Interviewer: Which surface does this nanobody cover on its target, an SKP1-like protein from rosids?

The target sequence is: MSTSRKIPLKSSDGEAFEVDEAVALKSQMIKHVVMDDCVEDGILLPEVTSKILSKVIEYCKKHVESPKSDDCATGAVDDDLKAWDAEFVKVDQDTLFDLILAANYLNIKSLLDLTCQTVLDLTEDNTLEELTKWYNI

The starting nanobody is: EVKLVESGGGLVQPGGSLRLSCAASGSGSRMFLMGWYRQTPGKQRDLVADIPLFGNTKYGDSVKGRFTISRDNTKNTVYLQMNSLKPEDTAVYYCYGRNLLNQHYWGQGTQVTVSS

Co-folded model of the target and the binder:
Amino acid sequence: MSTSRKIPLKSSDGEAFEVDEAVALKSQMIKHVVMDDCVEDGILLPEVTSKILSKVIEYCKKHVESPKSDDCATGAVDDDLKAWDAEFVKVDQDTLFDLILAANYLNIKSLLDLTCQTVLDLTEDNTLEELTKWYNI
Amino acid sequence: EVKLVESGGGLVQPGGSLRLSCAASGSGSRMFLMGWYRQTPGKQRDLVADIPLFGNTKYGDSVKGRFTISRDNTKNTVYLQMNSLKPEDTAVYYCYGRNLLNQHYWGQGTQVTVSS
């Protein structure tokens, strides 16, 4: 079997990353660039720092390896992924903010849902109206 | 400690323009909502404009069409472009921010004076 294609990414602060195509395609934004064959010089991500991009790549790698599915025959695997996700979002609020921005920019819906749900959990007394406004945009 | 620092206030003639800036810094300073309020002596603070991370900006009725709010998330900064200024716009303008933990912060204010 041939090796998977590597997609070059460049963070806002200039750090270069090489990611497997399957990992990169978790981002619908990157998927559209790849489908238009516009990856010749790599994909510049001016909205995502190297610190945050490395965390996004980590998330996407885990979710390529352990796909989330309600119709999966192995419910125990789904619980392990949930535990991993819970640990992944144990970050300070500034990092959580930056993950939300990155997930929105890269159009990674599962990461956006995870991080937004984390905000709900952290604030406990949230005005549901404000968070609904956030999601319903 | 979160700090909001305004700049760009001053004295301007009617019909003139000013641009206010407010930079947020410190741990917890990434803001879901940023905005501007203003206060004249003897009155409460009124909303001038706000801008959420996602969603629609809001403007006070008296400034709609003349003022434009924007934000630069990489600089953690909110801007207020004020055009066609009127004497009624004379006030102290306060930067406002609310982070993901629903903590609210105010700047110390910057004076805007519109007078002939």

Designer: It covers a mostly helical surface near the C-terminus, mixing hydrophobic and acidic side chains. All structures and outcomes here are computed, and none is measured. Numbering runs sequentially along each chain, without an antibody scheme.

In CDR1, Gly28 and Arg30 make backbone hydrogen bonds to target Asp94. In CDR2, Leu53 and Phe54 cover target Phe97, Ile100, Leu101 and Asn104. In CDR3, Leu100 meets target Leu96, Phe97 and Val119. Each variant builds on the template, the best design so far.

Interviewer: What happens with histidine in place of Arg30 and arginine in place of Phe54?

Designer: The pair is predicted to impair binding greatly. Arg30 forms a salt bridge with target Asp98, and Phe54 rests against target Ile100 and Asn104. With both replaced, the nanobody cannot be placed reliably, and neither mutation can be blamed alone.

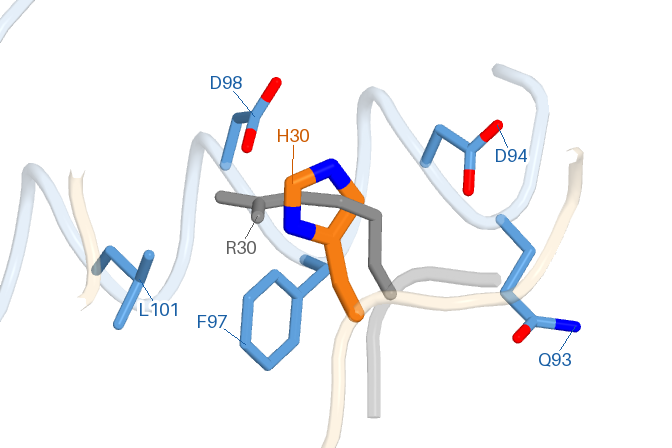
Histidine (orange) in place of Arg30 (gray), with target residues in blue, including Asp94, Phe97 and Asp98. Only one of the repeated predictions is pictured each time, with dashes for its possible hydrogen bonds; the description keeps to bonds found in a majority of the models.

Interviewer: And lysine in place of Gly26?

Designer: Predicted affinity is much lower. Gly26 only grazes target Asp94, yet the variant has no dependable binding position. That contact explains little; perhaps the loop needs glycine's backbone freedom.

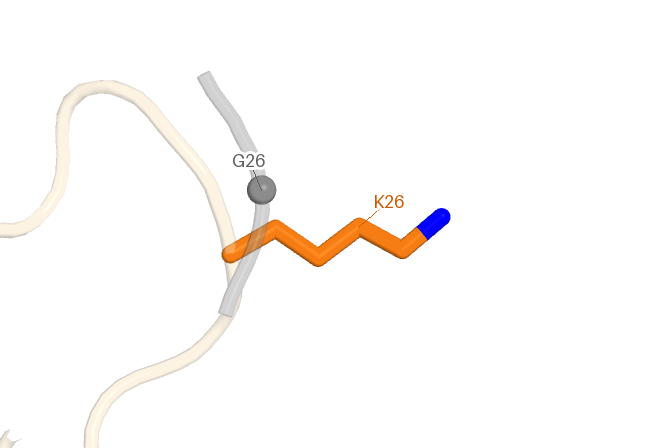
Lysine in place of Gly26, with no target residue near enough to be drawn.

Interviewer: What about aspartate in place of Phe32?

Designer: This is computed to be favorable, and it becomes the template. Phenylalanine lies against target Trp134, whereas aspartate only brushes target Phe97, Trp134 and Tyr135. The contacts do not explain the gain, though a smaller side chain may fit more easily among those rings.

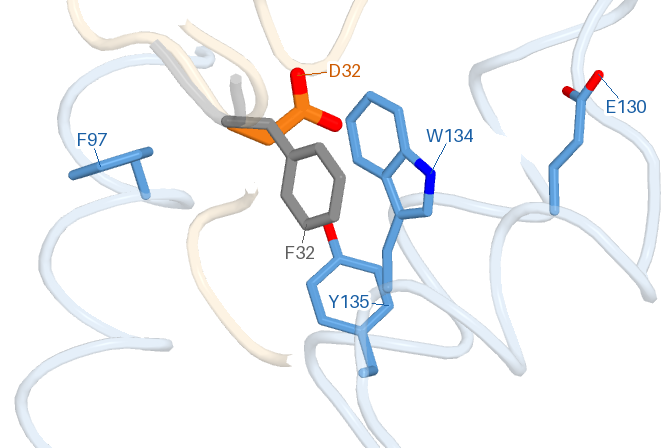
Aspartate in place of Phe32, near target Phe97, Trp134 and Tyr135.

Interviewer: Serine in place of Arg30, with glycine in place of Leu33?

Designer: Together they are predicted to destabilize the complex severely, leaving its geometry uncertain. Serine cannot reproduce arginine's salt bridge to target Asp98. Leu33 has no consistent target contact here, but glycine might loosen the loop, so either mutation could contribute.

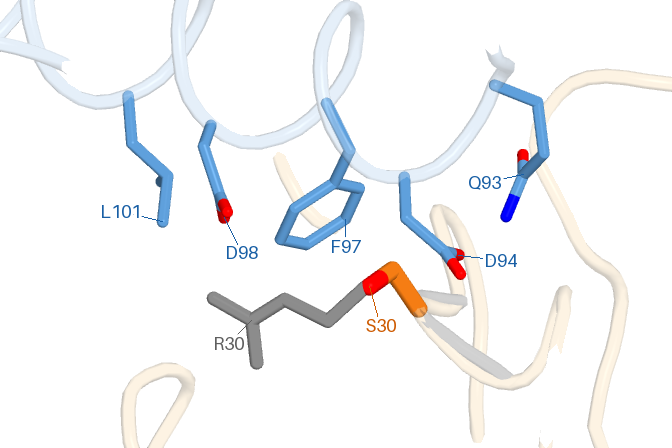
Serine in place of Arg30, overlaid on the template's pose near target Asp94, Phe97 and Asp98.

Interviewer: How does phenylalanine in place of Asn102 fare?

Designer: It is computed to be highly unfavorable. This CDR3 asparagine lightly contacts target Asp125, and with phenylalanine no reliable complex emerges. A large hydrophobic ring probably suits that acidic neighborhood poorly.

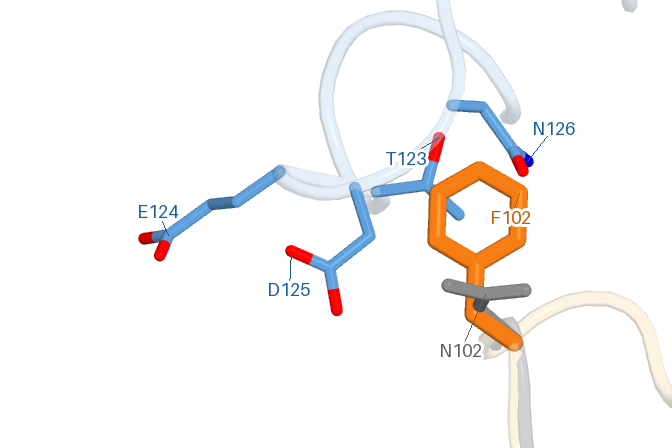
Phenylalanine in place of Asn102, overlaid on the template's pose near target Thr123, Asp125 and Asn126.

Interviewer: Alanine in place of Pro52, and tyrosine in place of Asn56?

Designer: These are predicted to improve binding, and both join Asp32 in the template. Proline only skims target Trp134, while alanine settles against it. Asn56 has no lasting partner, but tyrosine reaches target Lys133 and Trp134. An aromatic ring suits both lysine's hydrocarbon stretch and tryptophan's indole, although the two mutations' contributions cannot be separated.

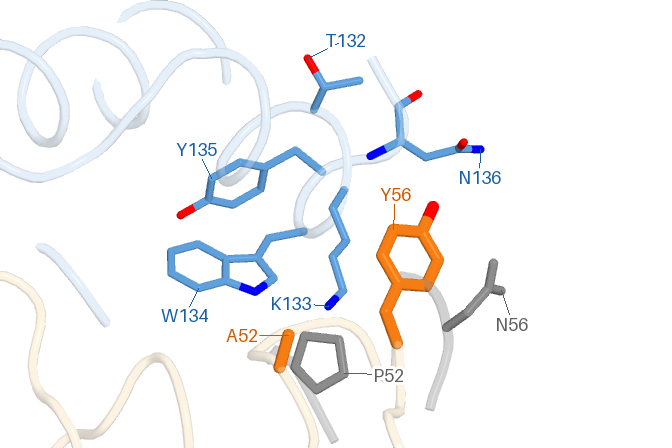
Tyrosine in place of Asn56 and alanine in place of Pro52, near target Lys133, Trp134 and Tyr135.

Interviewer: What does serine in place of Asn102 do?

Designer: Predicted affinity is higher, so serine is carried forward. In the current template, Asn102 hydrogen-bonds to target Asp125; serine simply rests against it. Elsewhere, binder Arg98 gains a hydrogen bond to target Asn126, and binder Leu53 shifts from target Leu101 to Trp134. The smaller polar residue may let the loops seat better.

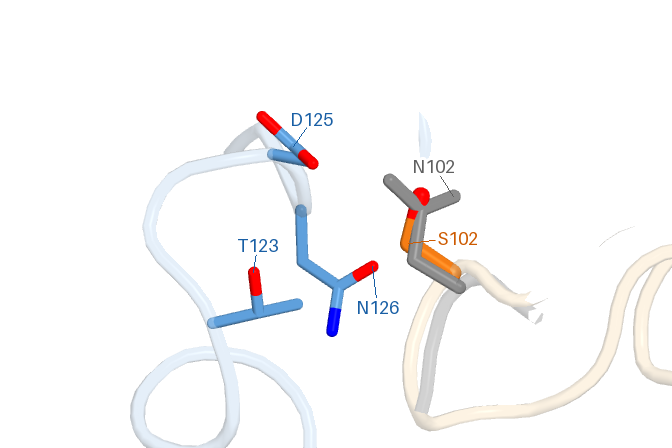
Serine in place of Asn102, beside target Thr123, Asp125 and Asn126.

Interviewer: And phenylalanine in place of the binder's Leu101?

Designer: That is predicted to impair binding sharply. Both side chains contact target Gln93 and Leu122, but the interface changes elsewhere. Binder Asp32 loses the hydrogen bond and packing it now has with target Tyr135, and binder Leu53 slips from target Trp134 back to Leu101. Although binder Leu100 gains target Ile100, the bulkier ring may push the nanobody off the aromatic patch.

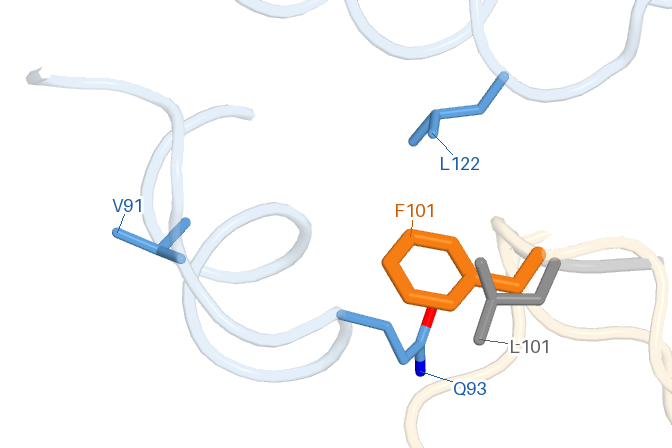
Phenylalanine in place of binder Leu101, near target Val91, Gln93 and Leu122.

Interviewer: What about tyrosine in place of that Leu101, plus serine in place of Gly28?

Designer: The combination is computed to be unfavorable. Tyrosine keeps leucine's contacts and adds a hydrogen bond to the backbone of target Gln93. Serine retains glycine's backbone bond to target Asp94 but loses the one to Gln93. Either mutation may be responsible, though the result fits a preference for leucine over an aromatic ring.

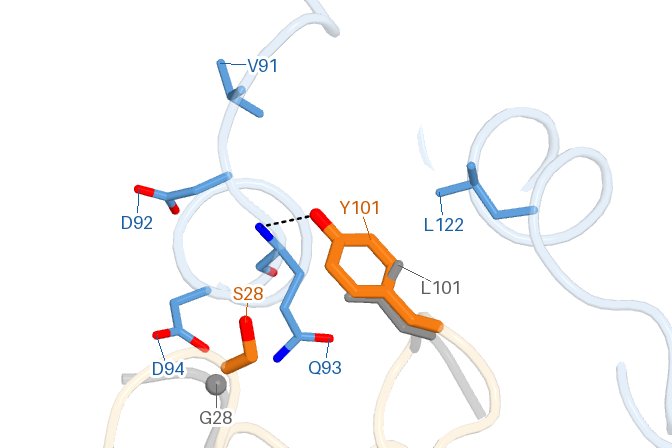
Tyrosine in place of binder Leu101 and serine in place of Gly28, near target Gln93, Asp94 and Leu122.

Interviewer: Histidine in place of Arg30, on its own?

Designer: Predicted affinity is lower. Histidine still lies against target Asp94 and Phe97, but the salt bridge to Asp98 and the backbone bonds to Gln93 and Asp94 disappear. Binder Gly28 and Ser29 each lose a backbone bond too. Arginine's reach and charge seem to hold this whole stretch in position, as a shorter, mostly neutral histidine may not.

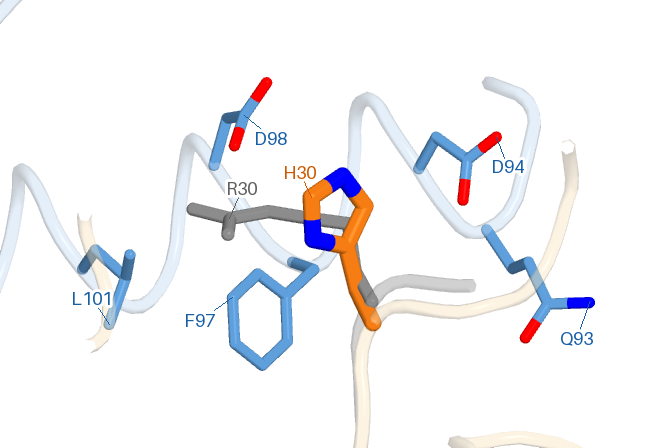
Histidine in place of Arg30, near target Gln93, Asp94, Phe97 and Asp98.

Interviewer: Alanine in place of Gly26, together with glycine in place of Ser27?

Designer: They are predicted to destabilize the complex greatly. Both original residues make only glancing contact with target Asp94, yet the variant lacks a trustworthy binding arrangement. As with lysine at position 26, altered loop shape is plausible, but the contacts offer no clear cause.

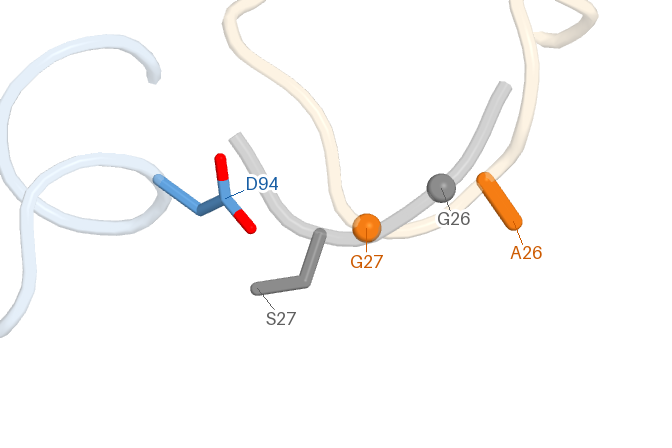
Alanine in place of Gly26 and glycine in place of Ser27, near target Asp94.

Interviewer: How about phenylalanine in place of Arg30?

Designer: This mutation is computed to be strongly unfavorable, and the nanobody's placement becomes uncertain. A ring could in principle cover target Phe97 as arginine does, but it offers no charge to Asp98. Bulk alone appears insufficient here.

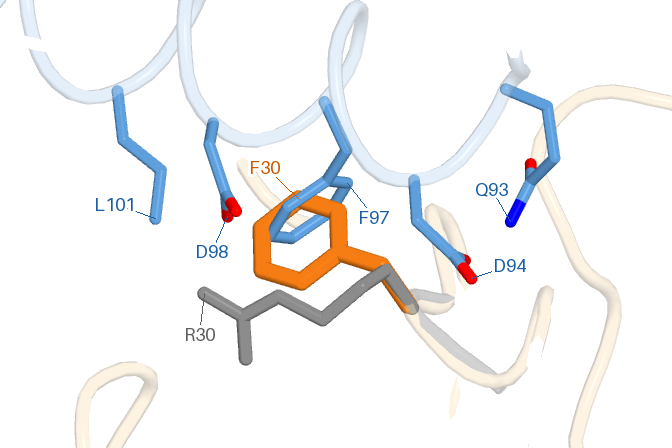
Phenylalanine in place of Arg30, overlaid on the template's pose near target Asp94, Phe97 and Asp98.

Interviewer: What follows from threonine in place of Arg98?

Designer: Predicted affinity is far lower. This CDR3 arginine hydrogen-bonds to target Asn126, forms a salt bridge with Glu130 and leans on Trp134. Short, uncharged threonine merely grazes target Lys133. Binder Gly28, Arg30 and Asn99 also lose contacts with target Gln93, suggesting that Arg98 steadies the wider interface.

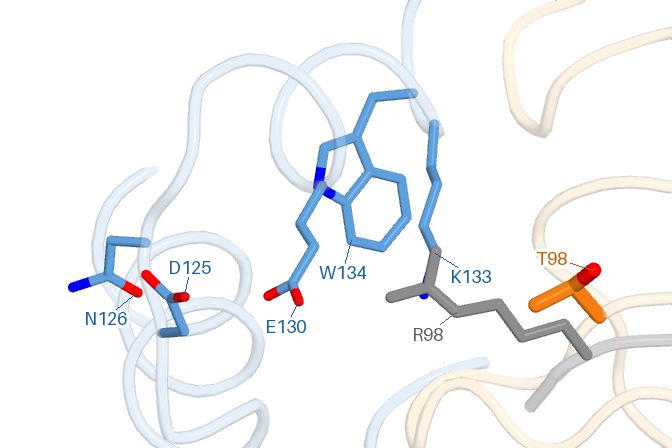
Threonine in place of Arg98, near target Asn126, Glu130, Lys133 and Trp134.

Interviewer: Glycine in place of Arg30, with arginine in place of Met31?

Designer: This variant is predicted to impair binding severely, and it yields no credible docked structure. Glycine removes the side chain that pairs with target Asp98, while Met31 has only faint contact with target Phe97. An arginine one position along apparently cannot compensate, and might itself be disruptive.

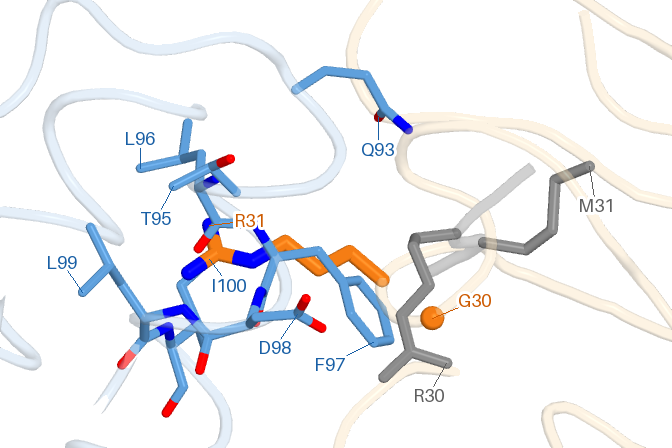
Glycine in place of Arg30 and arginine in place of Met31, overlaid on the template's pose near target Gln93, Phe97 and Asp98.

Interviewer: Methionine in place of Ser27, and glutamate in place of Asp32?

Designer: The pair is computed to be very unfavorable. Methionine, like serine, hardly reaches target Asp94. Glutamate keeps contact with target Trp134 but loses aspartate's packing and hydrogen bond with Tyr135. Binder Leu33 and Ala52 also leave Trp134, and binder Phe54 leaves target Leu101. Glutamate's extra length may crowd the site, though its effect is not isolated.

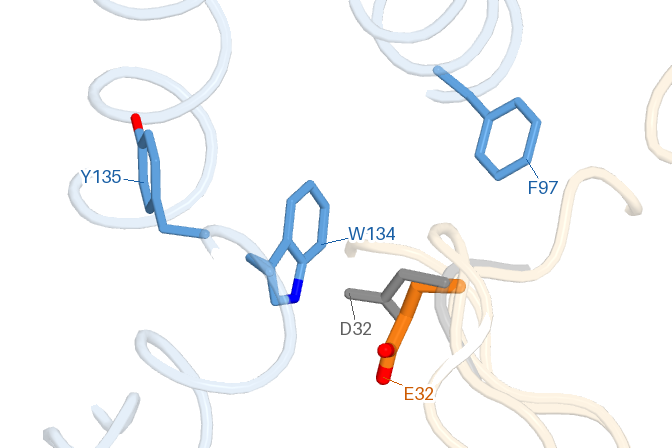
Glutamate in place of Asp32, beside target Phe97, Trp134 and Tyr135.

Interviewer: And isoleucine in place of Ser102?

Designer: It is predicted to destabilize the complex. Serine sits against target Asp125, whereas isoleucine contacts Thr123. Binder Asp32 loses its hold on target Tyr135, and binder Leu33 loses target Trp134. Alongside asparagine and phenylalanine, this suggests that position 102 prefers something small and polar.

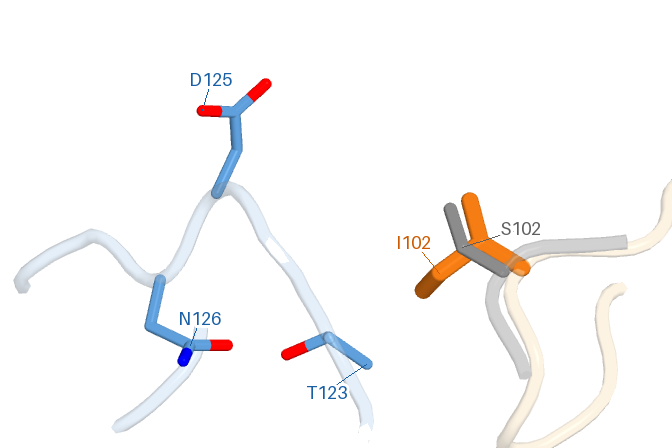
Isoleucine in place of Ser102, near target Thr123, Asp125 and Asn126.

Interviewer: Which design is best overall?

Designer: The one with aspartate in place of Phe32, alanine in place of Pro52, tyrosine in place of Asn56 and serine in place of Asn102. Its predicted affinity is much higher than the starting nanobody's, and its interface is modelled with confidence.

Its sequence is: EVKLVESGGGLVQPGGSLRLSCAASGSGSRMDLMGWYRQTPGKQRDLVADIALFGYTKYGDSVKGRFTISRDNTKNTVYLQMNSLKPEDTAVYYCYGRNLLSQHYWGQGTQVTVSS

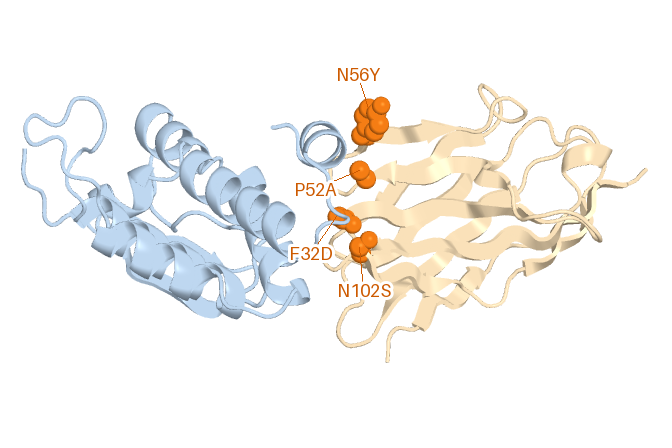
The whole final complex, with the target pale blue, the binder pale orange and side chains that differ from the start as orange spheres.

Interviewer: So what does this target want from a binder?

Designer: The predictions favor two long, positive anchors: binder Arg30 paired with target Asp98, and binder Arg98 with target Glu130. They also favor a CDR1 backbone that hydrogen-bonds to target Gln93 and Asp94 through positions 28 to 30. Hydrophobic binder residues Leu53, Phe54 and Leu100 cover the surface around target Phe97, though none is varied alone.

Around target Trp134 and Tyr135, the preferred binder has a short, hydrogen-bonding aspartate at 32, and a small alanine at 52 combined with an aromatic tyrosine at 56. In CDR3, leucine is favored at 101 against target Leu122, and serine at 102 beside target Asp125.

The predictions argue against replacing either arginine, putting aromatic rings at binder position 101, or placing bulky hydrophobic residues at 102. Longer side chains at 32 look risky, and Gly26 is best retained despite its minimal contact with the target.